# Substitutions in a nanobody designed against a copper-binding protein

Target, a copper-binding protein from unclassified Rhodospirillales (possibly a single domain): MAAPSPMSSMGAGHEMRHAGEMQMAHEGHVHAQASGTVNSVDAGAHKVNISHGAIKDLGWPPMTMDFPVAPAVNLKSIKPGSRVNFMLEKGDDGMPVIQSISPTRAGG

Starting binder, a 116-residue nanobody: EVQLVESGGGLVQAGGSLRLSCAASGSISSILMMGWYRQAPGKQRVVVASISYGGVIDYSNSVKGRFTISRDNAKNTVYLQMNSLKPEDTAVYYCWLFSFSSTRYWGQGTQVTVSS

In silico complex, binder last:
Amino acid sequence: MAAPSPMSSMGAGHEMRHAGEMQMAHEGHVHAQASGTVNSVDAGAHKVNISHGAIKDLGWPPMTMDFPVAPAVNLKSIKPGSRVNFMLEKGDDGMPVIQSISPTRAGG
Amino acid sequence: EVQLVESGGGLVQAGGSLRLSCAASGSISSILMMGWYRQAPGKQRVVVASISYGGVIDYSNSVKGRFTISRDNAKNTVYLQMNSLKPEDTAVYYCWLFSFSSTRYWGQGTQVTVSS
């Protein structure tokens, strides 16, 4: 049984910010490589805060941002202060999600 | 406290055109992306078009060549020009905004109905 999301639960009338996620069909999309410094990790919410350089493939300037992380990504090796490379993919809702993340100074 | 107000929806014959507008108001110092998604009855919501801070534009394949997104940065307003409309474009169209603080906002939606 497919479990379609209750897309209609949003209804009309949202004039305020909404931080929740909506489920959408995945269609394979734009992805971008990026690098930055991890400021915090919230493994329970599956989110990381990163100060990153410009991401030209998205048209994004250098900034600090919370990124959702795909469920399969293991965050245990990622600590505050880590420099990382990461890959973003826009979902069907247009929101970028980290699909891979790793420290930039592998095994010197 | 960002509010998004859509306008421009309505009933139009196939082959016709509509122009949607979405004005963002409130504390809008940090817009990273704006765009449109749509939801047809019984279907999942899908992104139609988006435009980023740096001007990178994306369209879904179903609307490329027919729809054009544009933005007026001075007014924090995004537009969707919809040409060559088809019955399959019938949906509620929602403006959305993604802020630098990772907060997503969307409007109430505006109905677009394309009759054959």

In the modelled site, target W60, P61, M63, M65 and M95 formed a nonpolar surface, met by binder L32 and M33 (CDR1), Y53 (CDR2), and F98 and F100 (CDR3). CDR2 also hydrogen-bonded to the target backbone at L58 and G59, while target K90 and D93 formed salt bridges with binder D58 and R104.

Numbering is sequential along each chain and follows no antibody scheme. All structures and binding effects here are computed predictions, not measurements. Each round began from the best design so far and was compared with it.

## Round 1: V56F

Binder V56, in CDR2, rested against target L58 and G59. Phenylalanine ranked far worse, and the complex could not be modelled reliably. The ring may have been too large for a position so near the target backbone.

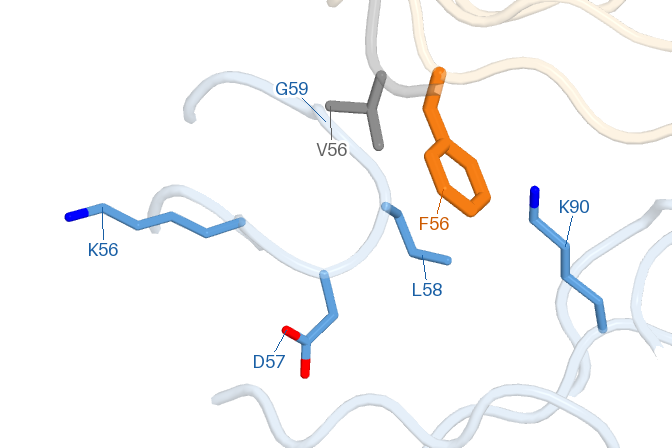
V56F near target L58 and G59, with the old side chain gray, the new one orange and target residues blue. These views use one predicted model apiece and draw its polar contacts as dashes; a bond that most other predictions lack is treated as absent in the text.

## Round 2: G55D

The neighboring binder residue, G55, had no stable target contact. Aspartate was predicted to be beneficial and was carried forward. The pose shifted, but D55 found no steady partner either, so direct contacts did not explain the gain.

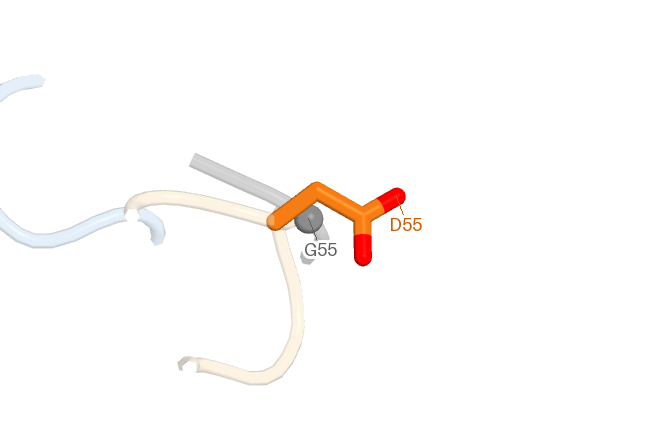
G55D, with no target residue near enough to draw.

## Round 3: D58I

Binder D58, in CDR2, formed a salt bridge with target K90. Isoleucine was expected to reduce affinity sharply. No reliable pose emerged, plausibly because a hydrocarbon side chain cannot balance the lysine's charge.

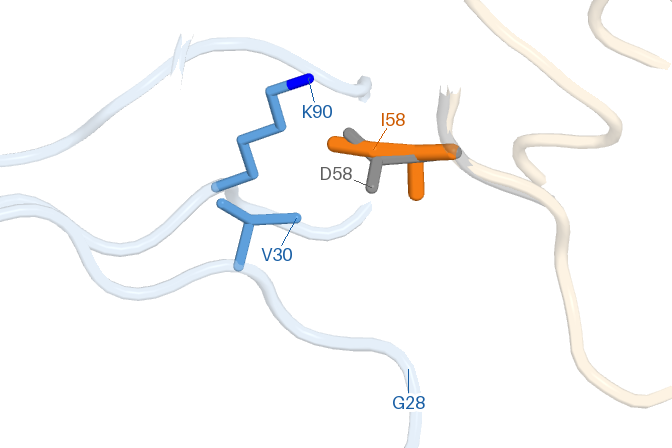
D58I laid onto the earlier pose, beside target G28, V30 and K90.

## Round 4: S50I/V56L

In CDR2, binder S50 grazed target K90, and binder V56 lay against target D57, L58 and G59. The pair underperformed badly in silico, leaving the binder's placement uncertain. Both substitutions added bulk, which suggested crowding, but neither could be blamed individually.

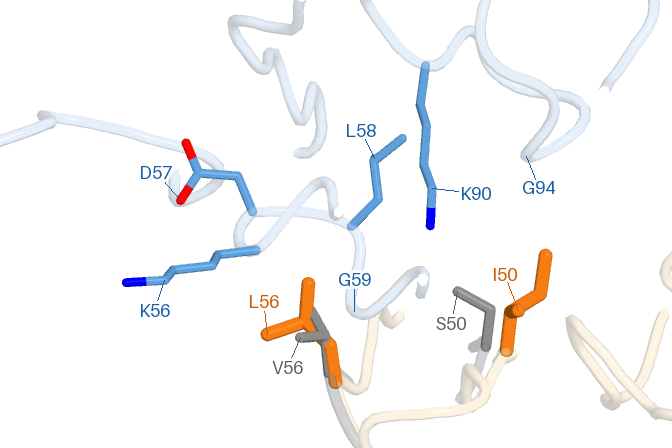
S50I/V56L, with target residues including D57, L58, G59 and K90.

## Round 5: S52L/F100Y

Binder S52 hydrogen-bonded to the backbone of target L58 and touched G59, while binder F100 covered target P61 and M63. Together the substitutions ranked far worse.

In a shifted pose, L52 met target W60 and M63, and Y100 touched target M65 and made a backbone hydrogen bond with D66. Binder L32 lost target W60. Removing the serine hydroxyl may have released CDR2, although the tyrosine could also have contributed.

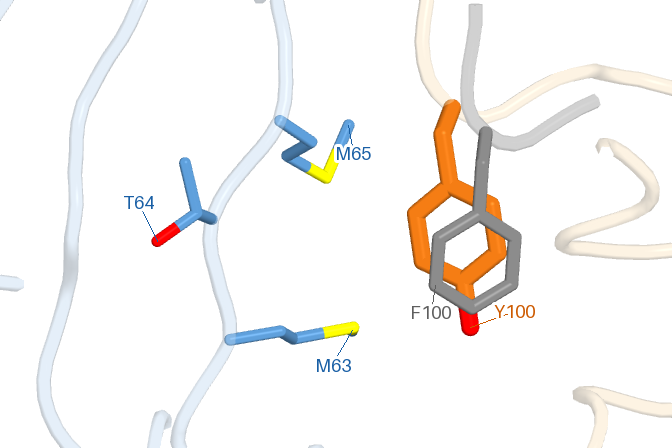
F100Y near target M63, T64 and M65, with the old binder laid onto the new pose.

## Round 6: F98L

Binder F98, in CDR3, sat against target W60, M65 and M95. Leucine outperformed it in silico and joined G55D in the best design so far.

L98 kept the same partners. Elsewhere, binder V47 and S50 gained hydrogen bonds to target D92 and K90, respectively, and binder W96 reached target G94, though binder Y37 lost its bond to target D93. The smaller side chain probably let the surrounding surfaces settle together while still covering the nonpolar patch.

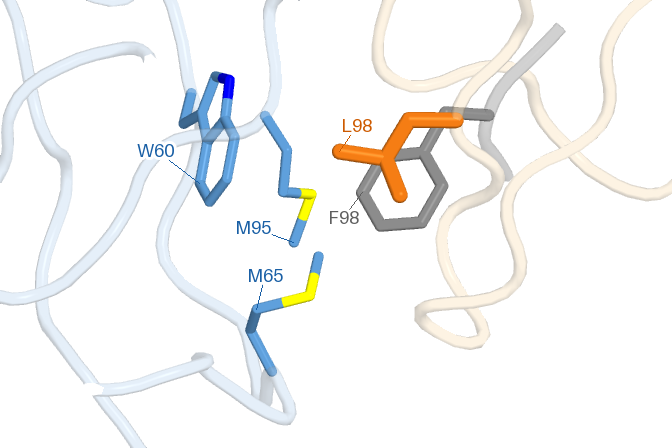
F98L among target W60, M65 and M95.

## Round 7: D58I

Isoleucine was tried again in the L98 background, where binder D58 still paired with target K90. It was predicted to be strongly deleterious. The pose shifted, I58 touched target V30, and binder S102 stopped packing against target D66. A nonpolar contact apparently could not replace the charge pair.

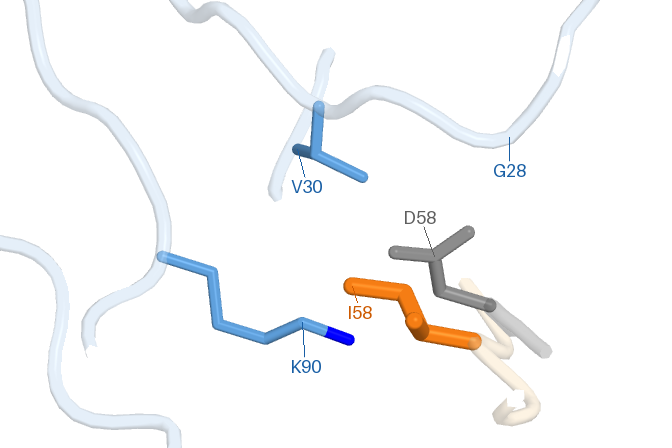
D58I beside target G28, V30 and K90.

## Round 8: M33E

Binder M33, in CDR1, leaned on target W60. With glutamate there, the design ranked far worse.

E33 hydrogen-bonded to target W60 and formed a salt bridge with K90. However, the pose shifted, binder S50 and D58 lost their bonds to that lysine, and binder V47 lost its backbone bond to target D92. The new carboxylate seemed to compete for a lysine that already had partners.

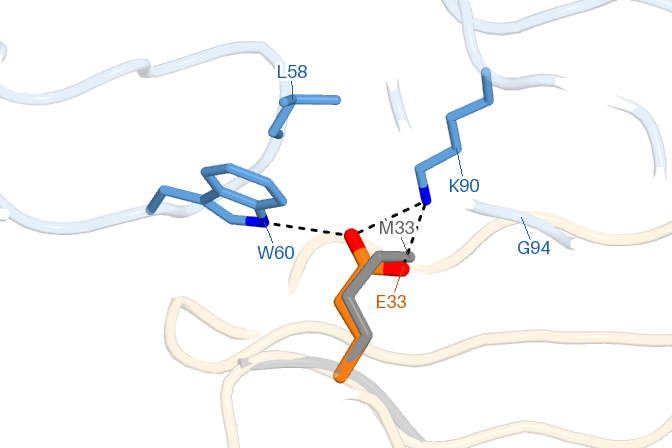
M33E near target W60 and K90, with the old binder laid onto the new pose.

## Round 9: G54Y

Binder G54, in CDR2, shared a backbone hydrogen bond with target G59. Tyrosine was predicted to be neutral and was not kept. It preserved the bond and added packing against target G59, W60 and P61. There appeared to be room for a ring, but the extra contacts brought no clear benefit.

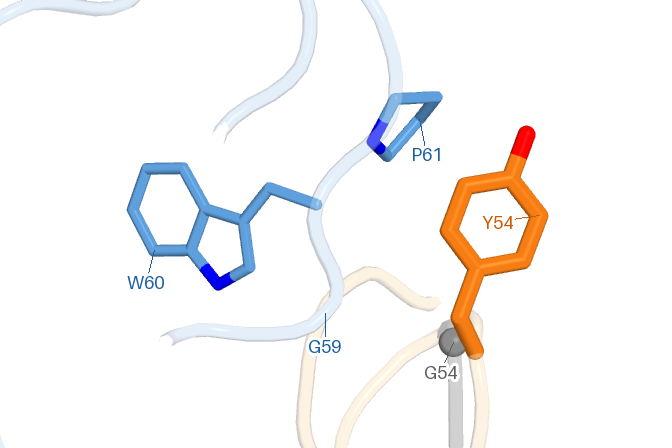
G54Y near target G59, W60 and P61, with the old binder laid onto the new pose.

## Round 10: L32I

In CDR1, binder L32 contacted target W60 and M63. Its isomer, isoleucine, was expected to reduce affinity greatly.

I32 reached the same residues, but the pose shifted, costing binder V47 its backbone bond to target D92 and binder S102 its packing against target D66. Isoleucine branches closer to the backbone, which may have nudged the whole binder out of place.

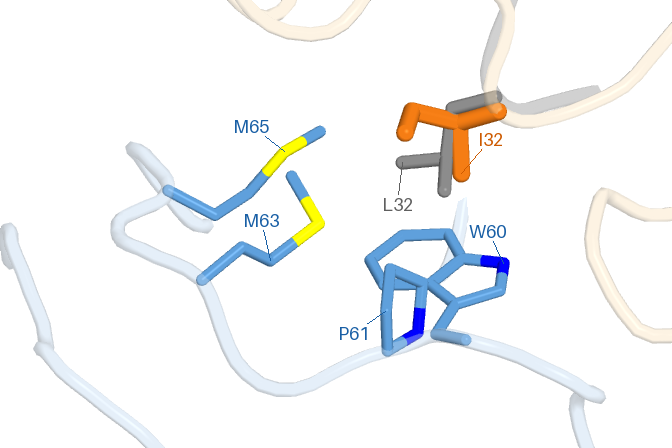
L32I against target W60, P61, M63 and M65.

## Round 11: D58I/S99D

Binder D58 paired with target K90, whereas binder S99, in CDR3, only brushed target M65. This combination ranked far worse. I58 touched the lysine without a salt bridge, and D99 remained marginal. The lost charge pair was a likely cause, given rounds 3 and 7, but the effect of S99D was not isolated.

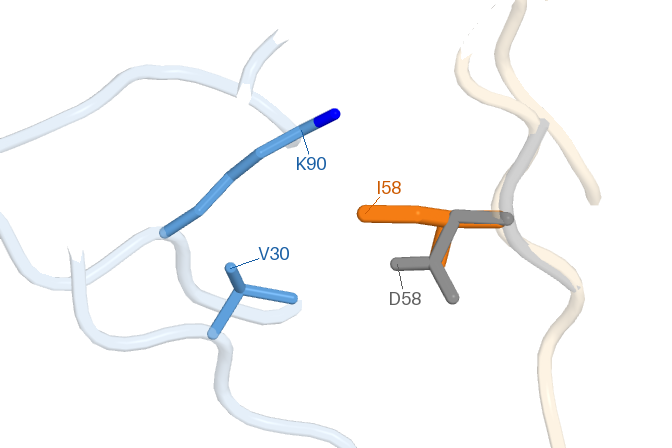
D58I near target V30 and K90, with the old binder laid onto the new pose.

## Round 12: M33E/D58I

These substitutions replaced binder M33, against target W60, and binder D58, the partner of target K90. The variant underperformed in silico, though less severely than either single substitution.

In a shifted pose, E33 bonded to target W60 and K90, I58 met target V30, and binder S50 lost its bond to the lysine. Offering the lysine just one carboxylate may have eased the competition without restoring the original geometry.

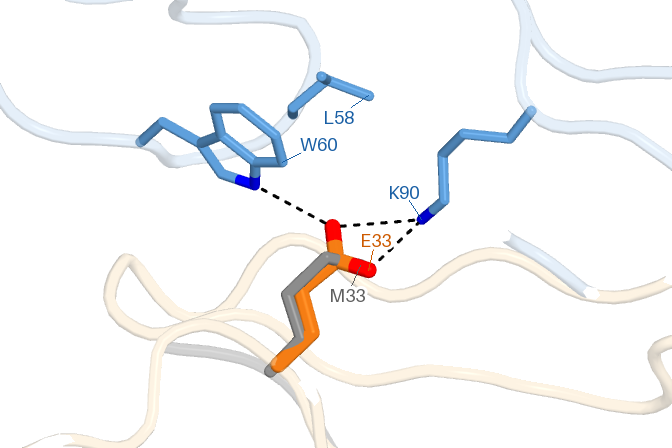
M33E near target L58, W60 and K90, with the old binder laid onto the new pose.

## Round 13: D58I/R104F

Binder D58 and R104 (CDR3) formed salt bridges with target K90 and D93, and the arginine also lay along target M95. Replacing both was predicted to be highly deleterious. The binder adopted a different pose, with I58 on target P68 and M95 and F104 on target W60, P61 and M63. The charge pairs had probably helped to set its orientation.

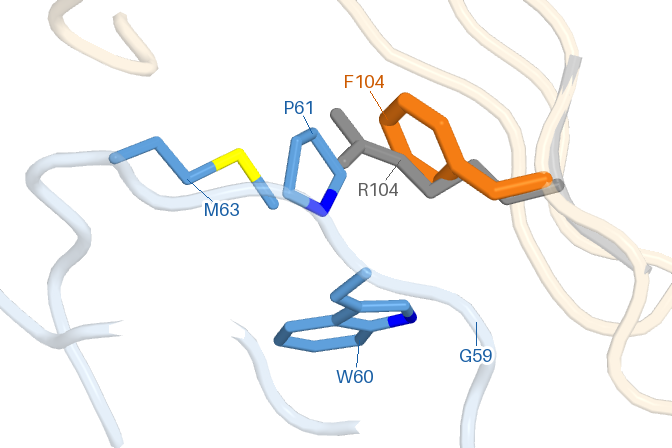
R104F near target W60, P61 and M63, with the old binder laid onto the new pose.

## Round 14: S29G/S101N

Neither binder S29 (CDR1) nor S101 (CDR3) touched the target consistently. The double substitution was expected to enhance affinity and was retained alongside G55D/F98L.

The new residues made no steady contacts either, but the pose shifted. Binder D58 packed against target K90, binder S60 reached target E27, and binder R104 hydrogen-bonded to the backbone of target D66. A change in loop shape was a plausible cause, with neither substitution separately creditable.

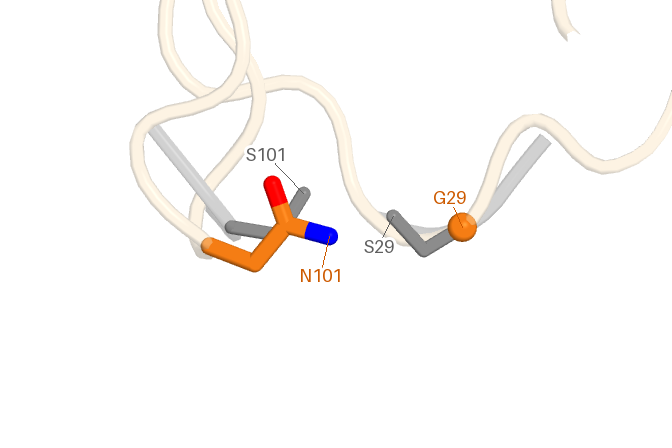
S29G/S101N, with no target residue near enough to draw.

## Round 15: S102V

Binder S102, in CDR3, touched target D66 and hydrogen-bonded to its backbone. Valine ranked far worse. It lay against target M65 in a shifted pose, and binder M33, R45 and V47 lost contacts with target P96, D92 and G94, respectively. The small polar serine had probably held the loop in register with the target strand.

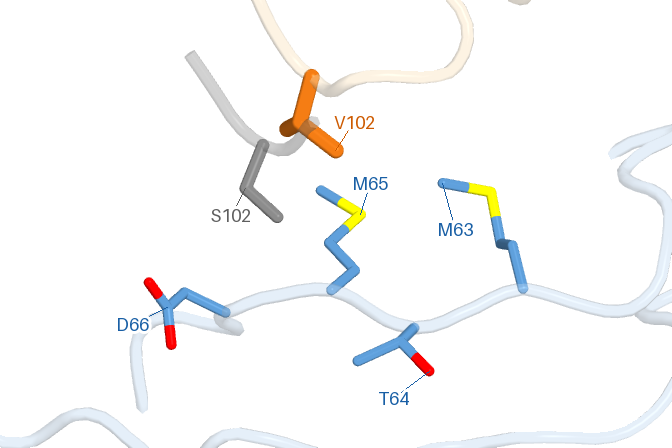
S102V beside target M63, T64, M65 and D66.

## Round 16: R104E/Y105F

Binder R104 now bonded to the backbone of target D66 and lay across P68 and M95, while binder Y105 only skimmed that methionine. A large loss of affinity was predicted for the pair, and no dependable pose was found. Reversing the charge near target D66 and D93 may have caused repulsion, although Y105F was not tested separately.

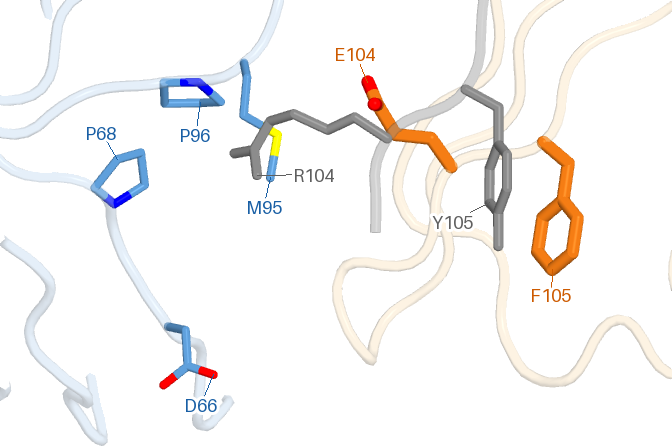
R104E/Y105F near target D66, P68, M95 and P96.

## Round 17: L97I

Binder L97, in CDR3, had only a glancing contact with target M95. Isoleucine ranked about the same, so leucine stayed. I97 was equally peripheral, which may explain why a swap so costly at binder position 32 was tolerated here.

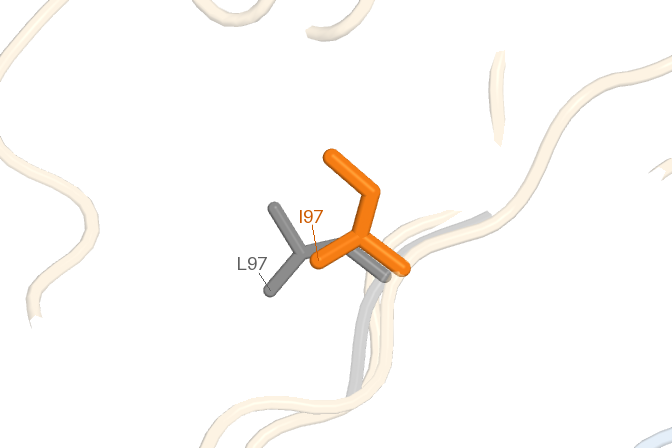
L97I, with no target residue near enough to draw.

## The final design: S29G/G55D/F98L/S101N

The best design overall came from round 14 and ranked far better than the start, with a confidently predicted interface.

Final sequence: EVQLVESGGGLVQAGGSLRLSCAASGSIGSILMMGWYRQAPGKQRVVVASISYGDVIDYSNSVKGRFTISRDNAKNTVYLQMNSLKPEDTAVYYCWLLSFNSTRYWGQGTQVTVSS

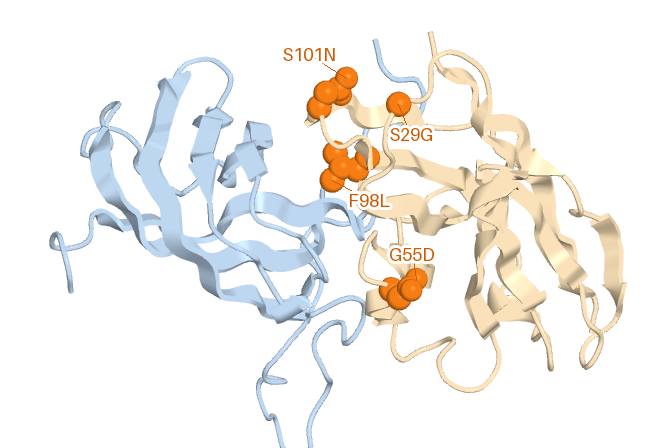
The final complex, with the target pale blue, the binder pale orange and the substituted side chains as orange spheres.

## What this target wants from a binder

The predictions favored well-fitted nonpolar side chains over target W60, P61, M63 and M65, supplied by binder L32, M33, L98 and F100. Shape mattered, as leucine was preferred to isoleucine at 32 and to phenylalanine at 98.

Around this patch, the favored designs hydrogen-bonded to the target backbone through binder S52, G54 and S102. They kept binder S50 and D58 beside target K90, although the final model showed the aspartate packing there without a salt bridge. Binder R104 combined a backbone bond to target D66 with packing against P68 and M95.

The predictions argued against added bulk at binder position 56, hydrophobic replacements at 58 or 102, a competing carboxylate at 33 and, from paired substitutions only, loss of S52 or R104. They favored leaving these contacts intact and exploring nearby loop positions, where substitutions helped without steadily touching the target.